The site on the FAD assembly factor SdhE from a Rhodospirillaceae bacterium posed a problem of mixed chemistry. Acidic side chains lay along one stretch and arginines along another, with aromatic and aliphatic groups among them, so a binder had to cover greasy surface without stranding a charge.

The target sequence: MPAPLDIRRRQVRFRCWHRGTREMDLLLGRFADEHLVDLTEEGLGQLEALLEAPDPQLYAWYSGREPVPATYDTFVMRLFKNFRFTPPQP

The starting binder, a nanobody of 116 residues: EVQLQASGGGLVQAGGSLRLSCAASRSISSLLLMGWYRQAPGKQRELVASILSDGLTNYPDSVKGRFAISRDNAENTVYLQMNSLKPEDTAVYYCNTIDRDGRRFWGQGTQVTVSS

The predicted pose of the binder on its target:
């Protein structure tokens, strides 16, 4: 059975903040902090699916270096691509 | 800066309808997202409808099929049509926008009360 929606949201937020690099933690974590309130059950599922992609691929889609495949061109992706993020300085 | 003015709330019997309006101080075609959110006393604010600049809409299951968001670019206004209202829909309703720079702006709330 799928987890209750609040539990899923907390799990997704945790996944966003724990990507394993400072830059991706901040990009995805800040995105989640700003936009989880904007996601329906379907949108949360779209974000869960997006997080299964490798982080270099996610960043390539986010930055526009690579086109977004149709399967990921969702409500969540449109929010993500418009999310303003300044990478931290080394 | 975007100023938002929500209106159209009120008291309605269960099964009834209301239409909320959210007028923006700036062209809504220049905004990324317009949305309606609600908050009942003691509860967290929740999304009830959103519309992206390209017209894509989203609804949670709790209102899907009953609520419809639409926009009128000529009037700089977003509407929420609420049908088949239930006492559980009683809340303060807020409109909200995100501009293309990622900045979020909230309107003042409008009270919706659904009596049985």
């Amino acid at each position: 059975m799928p987890a209750p929606l609040d539990i899923r949201r907390r799990q997704v937020r945790f996944r966003c903040w724990h990507r394993g690099t400072r830059e991706m933690d901040l990009l995805l974590g800040r995105f989640a902090d700003e936009h989880l309130v904007d996601l329906t059950e379907e949108g949360l599922g779209q974000l869960e699916a997006l997080l299964e992609a490798p982080d270099p691929q996610l960043y390539a889609w986010y930055s526009g270096r690579e086109p977004v495949p149709a399967t990921y061109d969702t409500f969540v992706m449109r929010l993500f691509k418009n999310f303003r993020f300044t990478p931290p300085q080394p | 800066e975007v100023q938002l003015q929500a209106s159209g709330g009120g008291l309605v019997q269960a099964g009834g309808s209301l239409r909320l309006s959210c007028a923006a101080s700036r062209s809504i075609s220049s905004l990324l997202l317009m949305g309606w959110y609600r908050q009942a006393p003691g509860k967290q604010r929740e999304l009830v409808a959103s519309i992206l600049s390209d017209g894509l809409t989203n609804y949670p299951d709790s209102v899907k099929g009953r609520f419809a968001i639409s926009r009128d670019n000529a009037e700089n206004t977003v509407y929420l049509q609420m049908n088949s209202l239930k006492p559980e829909d009683t809340a303060v309703y807020y409109c909200n926008t995100i501009d293309r720079d990622g900045r979020r702006f909230w309107g003042q709330g409008t009270q919706v009360t659904v009596s049985s």

All structures and binding effects described here were computational predictions, with no experimental measurement behind them. Residues are numbered sequentially along each chain, not by an antibody scheme, and every mutation was in the binder.

In the starting model, the binder's Leu33, Leu52, Leu56 and Asn58 gathered around target Phe75. Its Asp54 and Asp101 paired with target Arg78 and Arg84, respectively, and its Arg104 with target Glu34 and Asp38. This sequence served as the initial working design, the best so far against which a mutant was judged.

Asp54→Glu and Tyr59→Leu, both in CDR2, pushed predicted binding essentially nowhere. The longer glutamate kept the salt bridge to target Arg78, and position 59 only grazed target Thr40 with either side chain. Nearby contacts were traded without net benefit, and the working design stood.

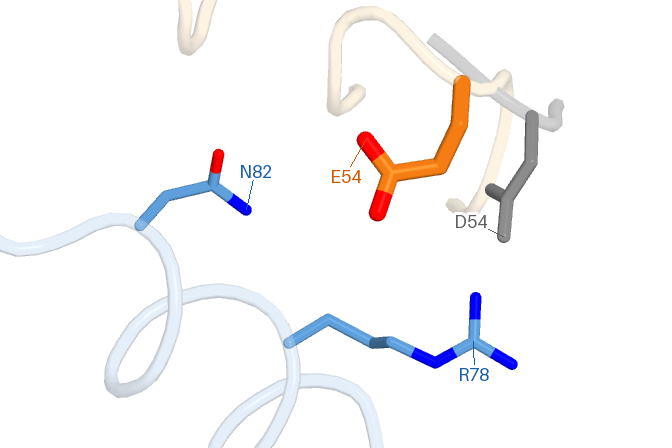
Asp54→Glu beside target Arg78 and Asn82, with the old side chain gray, the new one orange and target residues blue. Each close-up shows one of several predicted models, with close polar atoms joined by dashes; the description keeps to bonds found in a majority of the models.

Predicted binding under Tyr59→Phe in CDR2 and Arg100→Lys in CDR3 was improved. Phenylalanine touched target Thr40 as lightly as tyrosine had, while lysine gave up a backbone hydrogen bond with target Arg84 and merely brushed target Asn82. These contacts did not explain the gain. Both mutations entered the working design.

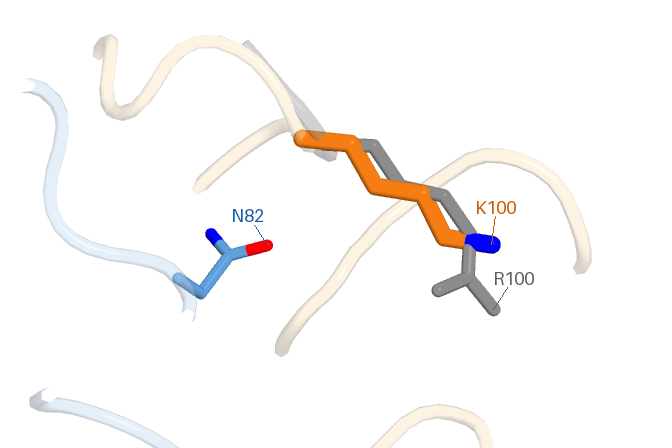
Arg100→Lys beside target Asn82.

The mutant containing Asp54→Thr, Phe59→Tyr, Gly102→Ala and Arg104→Phe was predicted to bind far more loosely, and was set aside. It had no reliable pose from which to read new contacts. Threonine and phenylalanine could not replace the salt bridges from Asp54 to target Arg78 and from Arg104 to target Glu34 and Asp38, a plausible cause of the loss.

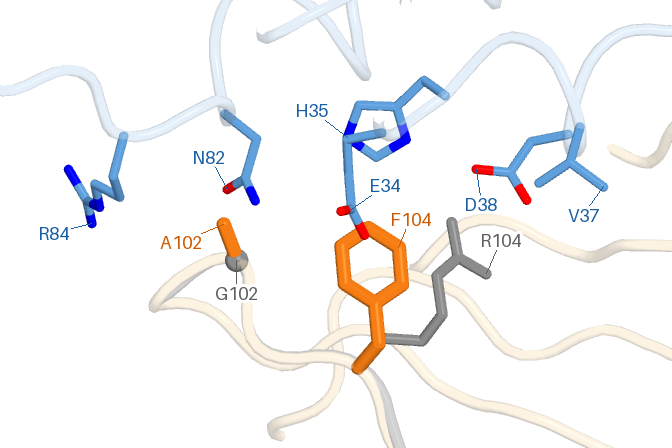
Arg104→Phe and Gly102→Ala laid onto the working design's pose, near target Glu34, His35, Asp38 and Arg84.

In terms of modelled binding, Ser50→Thr in CDR2 with Asp101→Gly in CDR3 was a step backward and was not kept. Threonine added a glancing contact with target Asp38 to serine's with Phe75. Asp101 only skirted target Arg84 in this working design, as did glycine, so the contacts explained little, although losing a negative charge near an arginine may have mattered.

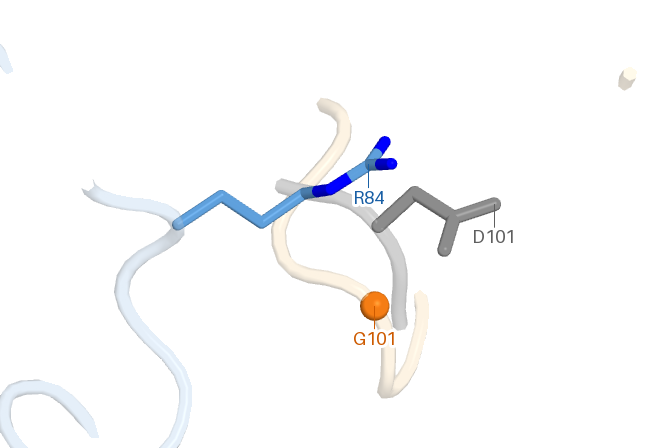
Asp101→Gly beside target Arg84.

The expected effect of Leu33→Ile, Asn58→Gln, Ile98→Val and Lys100→Tyr on affinity was beneficial. In CDR1, Ile33 lay against target Asp38 and Leu79, where leucine had met Phe75. Gln58, a methylene longer than asparagine, kept the contacts with target Thr40 and Phe75 and also hydrogen-bonded to the backbone of Gly43. Tyr100 rested on target Asn82, which lysine had hardly reached, while Val98 stayed peripheral.

The binder's Leu32 also gained packing against target Leu79. A closer fit across the site probably accounted for the gain, though no mutation could claim it alone, and all four were carried forward.

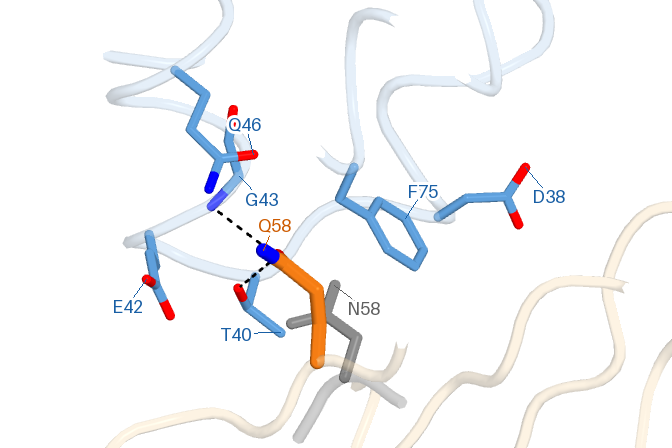
Asn58→Gln among target Thr40, Gly43 and Phe75.

With Ile33→Leu, Gln58→Asn, Val98→Ile and Tyr100→Arg, computed affinity fell. This near reversal sent Leu33 back to target Phe75, cost position 58 its hydrogen bonds to target Thr40 and Gly43, and left Arg100 scarcely touching target Asn82. The result supported the previous set as a group, and that set was retained.

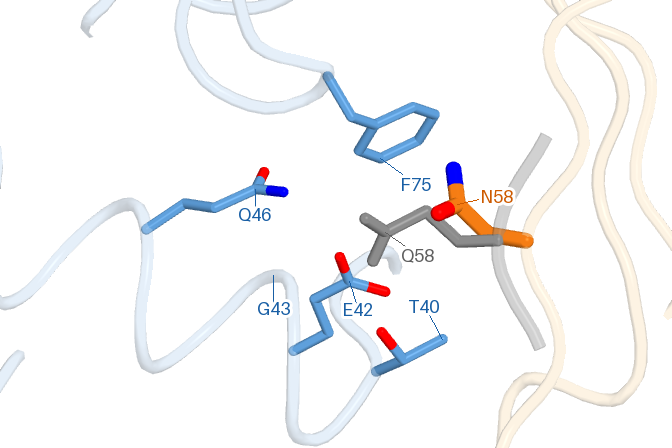
Gln58→Asn near target Thr40, Gly43 and Phe75.

Leu52→Phe, Gln58→Asn, Phe59→Tyr and Tyr100→Arg drove predicted binding sharply downward. In CDR2, Phe52 lay on target Arg78, Leu79 and Asn82, whereas leucine had covered Phe75. Asn58 retained only target Phe75, and Arg100 traded packing on target Asn82 for a backbone hydrogen bond with Arg84. The binder's Leu32 lost target Leu79, perhaps displaced by the new ring. Nothing was adopted.

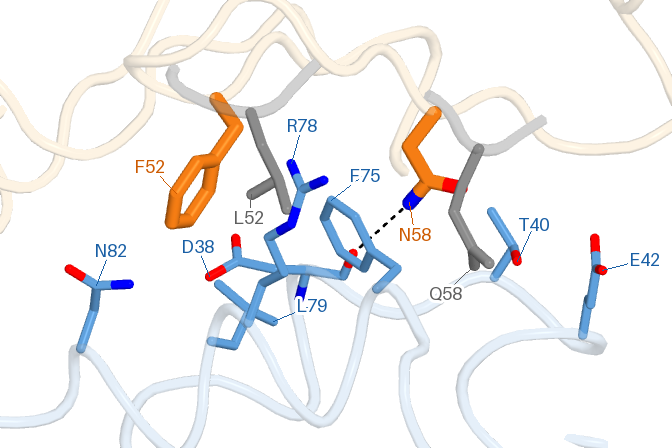
Gln58→Asn and Leu52→Phe with target Thr40, Phe75, Arg78, Leu79 and Asn82.

Modelled binding under Ser50→Glu and Asp101→Leu was severely impaired, and the pair was dropped. Asp101 formed a salt bridge with target Arg84 in this working design, which leucine could not do. Glu50 made only serine's faint contacts, but brought a carboxylate near target Asp38. A lost attraction and a possible repulsion could both have contributed.

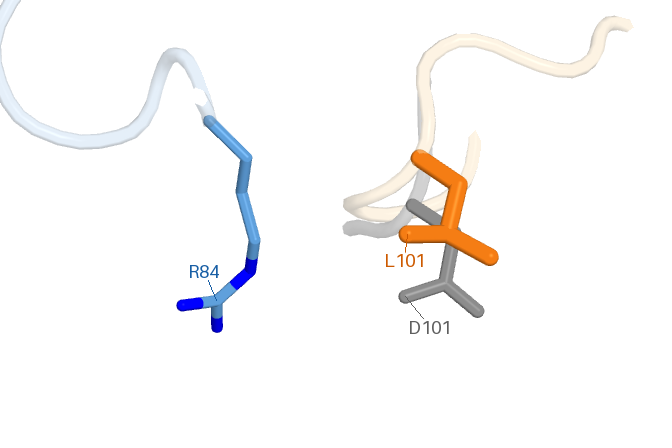
Asp101→Leu beside target Arg84.

The sequence containing Gln58→Phe, Asn96→Lys, Gly102→His and Arg104→Lys was expected to bind much more loosely and went no further. No dependable pose emerged. Phenylalanine lacked the amide with which Gln58 had bonded to target Thr40 and Gly43. Lysine kept the charge at 104, but may not have reproduced arginine's broad hydrogen bonding to target Glu34 and Asp38. The substitutions at the marginal positions 96 and 102 could not be assessed separately.

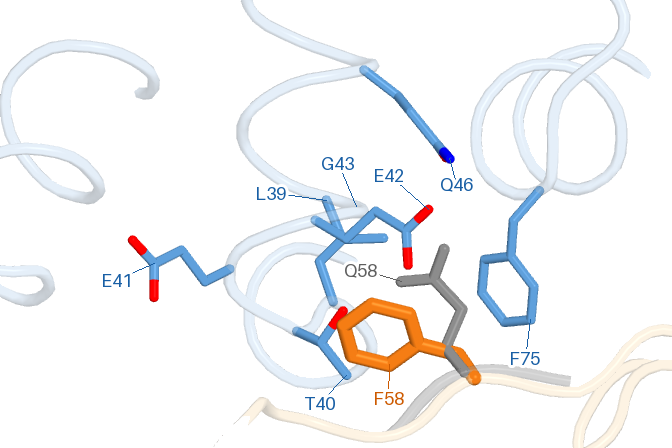
Gln58→Phe laid onto the working design's pose, near target Thr40, Gly43 and Phe75.

For predicted binding, the CDR2 mutations Asp54→Glu, Leu56→Ile, Thr57→Val and Gln58→Val were a long step back from the working design, which stayed in place. Glu54 still paired with target Arg78 and Ile56 still covered target Phe75, while Val57 lost a faint contact with that ring. Val58 kept its packing but had no side-chain hydrogen bonds to offer, and the pose shifted, suggesting that the glutamine had helped hold the loop in register.

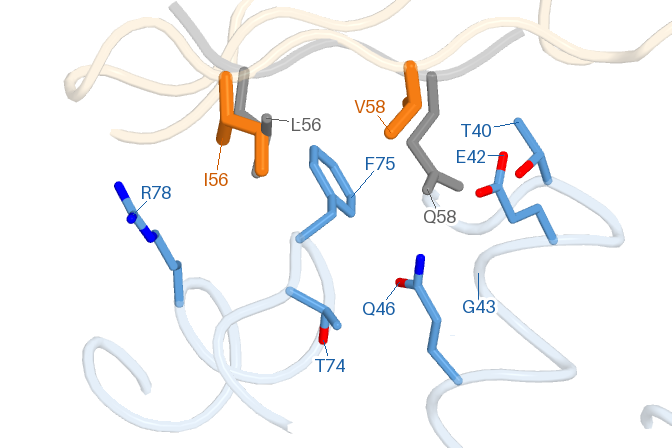
Gln58→Val and Leu56→Ile near target Thr40, Gly43, Phe75 and Arg78.

The computed effect of Leu52→Ile and Asp101→Thr on affinity was detrimental, and neither was kept. Ile52 maintained the contact with target Phe75 and added Arg78, but Thr101 had no steady partner where aspartate had paired with target Arg84. The missing salt bridge seemed the likelier cause.

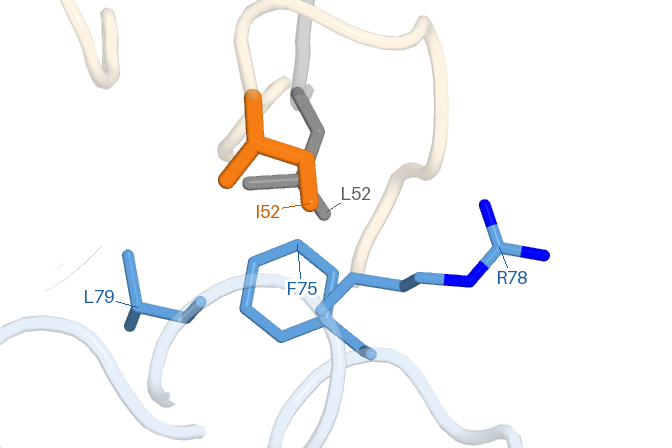
Leu52→Ile beside target Phe75, Arg78 and Leu79.

With Leu56→Tyr in CDR2 and Gly102→Val in CDR3, predicted affinity rose substantially. Leucine had touched only target Phe75, whereas the broader tyrosine ring spanned Thr74, Phe75 and Arg78, surfaces well suited to an aromatic face. Valine packed against target Glu34 and His35, where glycine had offered almost nothing.

The binder's Gln58 also picked up target Leu39 and the backbone of Asp38, although framework Tyr37 lost its hydrogen bonds. Added coverage at two separate parts of the site probably outweighed that cost, and both mutations joined the working design.

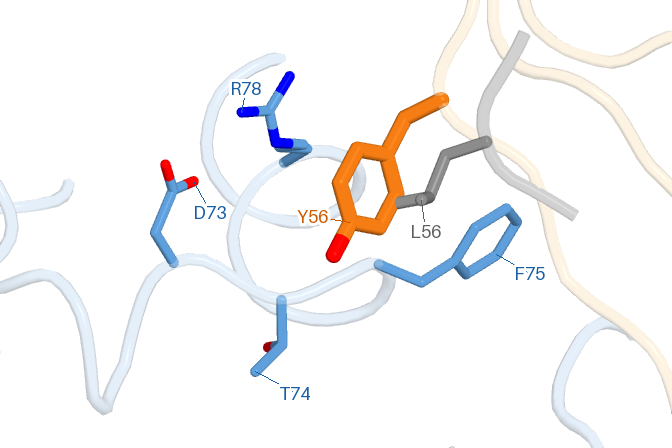
Leu56→Tyr against target Thr74, Phe75 and Arg78.

Leu32→Val, Asp54→Thr, Tyr56→His and Val102→Lys pushed modelled binding far downward. The shorter Val32 drew away from target Leu79 and Asn82, Thr54 lost the salt bridge to target Arg78, and His56 kept Arg78 but not Thr74 or Phe75. Lys102 left target Glu34 and His35 for Phe83 and the backbone of Arg84. The damage was probably shared, and the mutant was discarded.

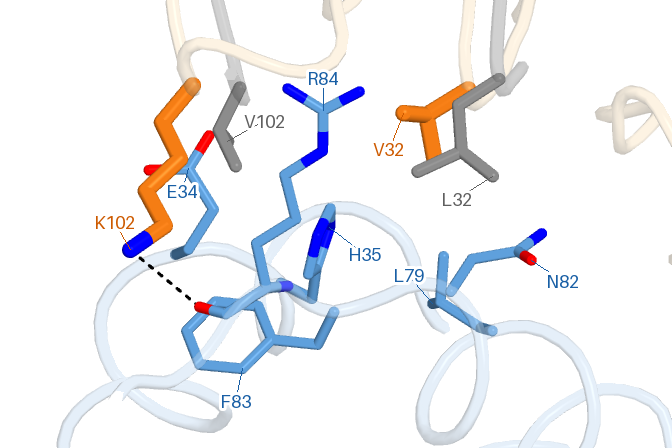
Val102→Lys and Leu32→Val near target Glu34, His35, Leu79, Asn82, Phe83 and Arg84.

Binding under Ser50→Arg, Asp54→Ala, Tyr56→Ile and Arg104→Val was predicted to be greatly impaired, so the working design was unchanged. Without a trustworthy pose, the cause could only be inferred. The mutations removed the charged partners of target Arg78 and Asp38, took away the ring over target Phe75, and put a long side chain where a small serine had bordered that residue.

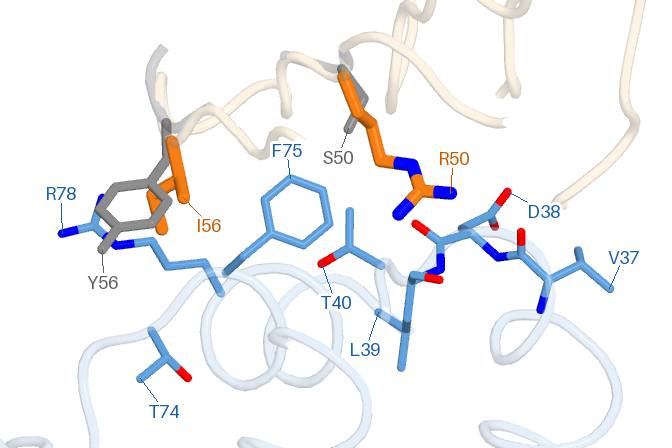
Tyr56→Ile and Ser50→Arg laid onto the working design's pose, near target Asp38, Thr74, Phe75 and Arg78.

The mutant carrying Gln58→Asn and Phe59→Leu bound more loosely in the model and was not retained. Asparagine kept target Phe75 but lost the packing and hydrogen bonds along target Asp38, Leu39 and Thr40. Position 59 remained marginal, and leucine there had appeared in an earlier neutral mutant, so the shortened amide was the stronger suspect.

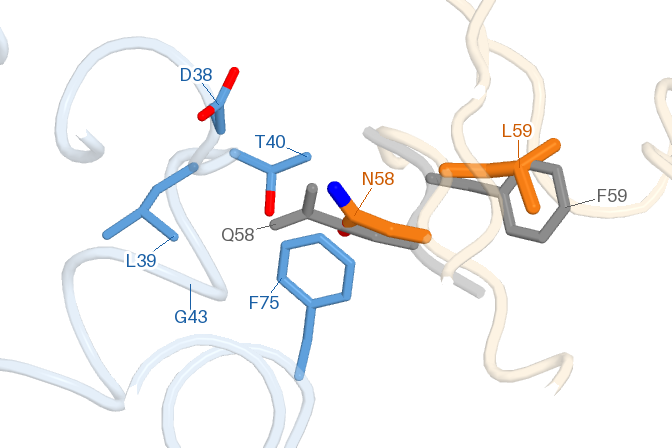
Gln58→Asn and Phe59→Leu near target Asp38, Leu39, Thr40 and Phe75.

In terms of expected binding, Leu32→Met with Tyr100→Arg was a major setback and was rejected. Met32 exchanged target Leu79 for Phe83 while keeping Asn82. Tyr100 had rested on target Asn82 and Arg84, but arginine placed a positive charge close to Arg84, and the salt bridge from the binder's Asp101 disappeared. Repulsion may have unsettled this part of CDR3.

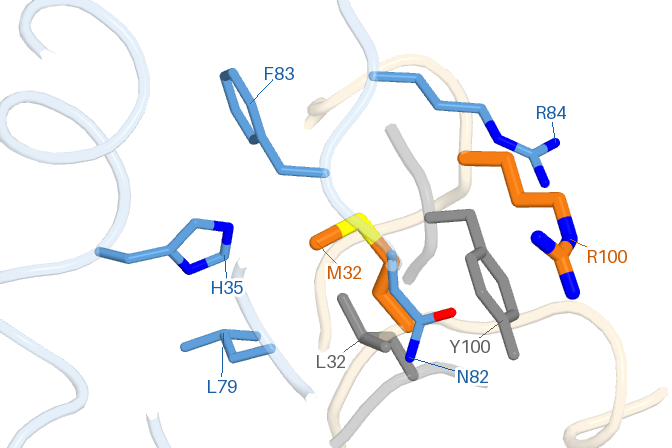
Leu32→Met and Tyr100→Arg near target Leu79, Asn82, Phe83 and Arg84.

The predicted effect of Gln58→Asn and Val102→Gly on affinity was strongly detrimental. Asn58 again held only target Phe75, and glycine surrendered the packing on target Glu34 and His35. The loss exceeded that seen when Gln58→Asn accompanied Phe59→Leu, suggesting that Val102 contributed in its own right. Neither mutation was kept.

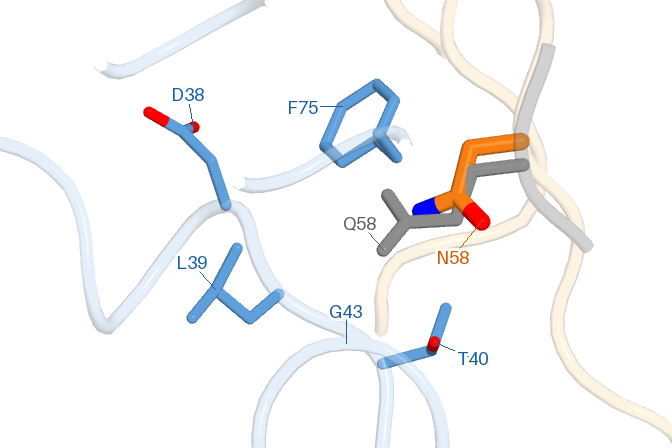
Gln58→Asn near target Asp38, Leu39, Thr40 and Phe75.

The best design overall was therefore the one that acquired Tyr56 and Val102: EVQLQASGGGLVQAGGSLRLSCAASRSISSLLIMGWYRQAPGKQRELVASILSDGYTQFPDSVKGRFAISRDNAENTVYLQMNSLKPEDTAVYYCNTVDYDVRRFWGQGTQVTVSS

It differed from the start by Leu33→Ile, Leu56→Tyr, Asn58→Gln, Tyr59→Phe, Ile98→Val, Arg100→Tyr and Gly102→Val. Its interface was modelled with confidence, and its predicted binding was far better than the starting nanobody's.

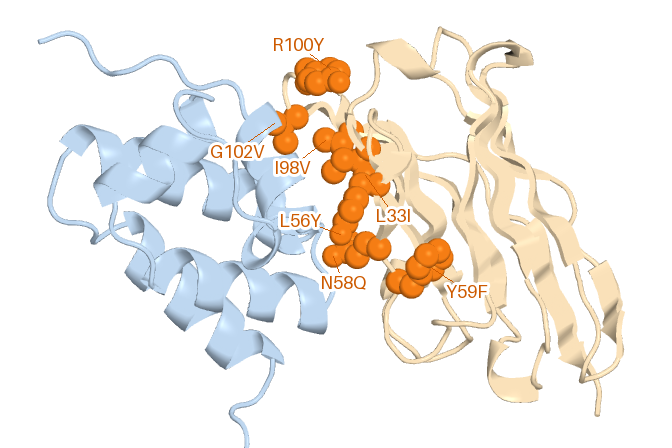
The whole final complex, with the target pale blue, the binder pale orange and side chains that differ from the start shown as orange spheres.

Because mutations always came in groups, the preferences at individual positions remained inferences. The predictions favored hydrophobic coverage of target Phe75, Arg78 and Leu79, supplied by the binder's Leu32, Ile33 and Leu52 and an aromatic ring at 56. Position 58 called for an amide with glutamine's reach, able to hydrogen-bond along target Asp38 to Thr40. In CDR3, they favored tyrosine at 100 against target Asn82 and Arg84, and a compact hydrophobic side chain at 102 against target Glu34 and His35.

Around this packing, they favored matched charges: an acid at binder position 54 for target Arg78, aspartate at 101 for target Arg84, and arginine at 104 for target Glu34 and Asp38. Every mutant that replaced Arg104 lacked a reliable pose, though each carried other changes. The things to avoid were neutralizing these charged positions, shortening Gln58 or removing its amide, enlarging Ser50, and putting arginine at 100 beside the target's own Arg84.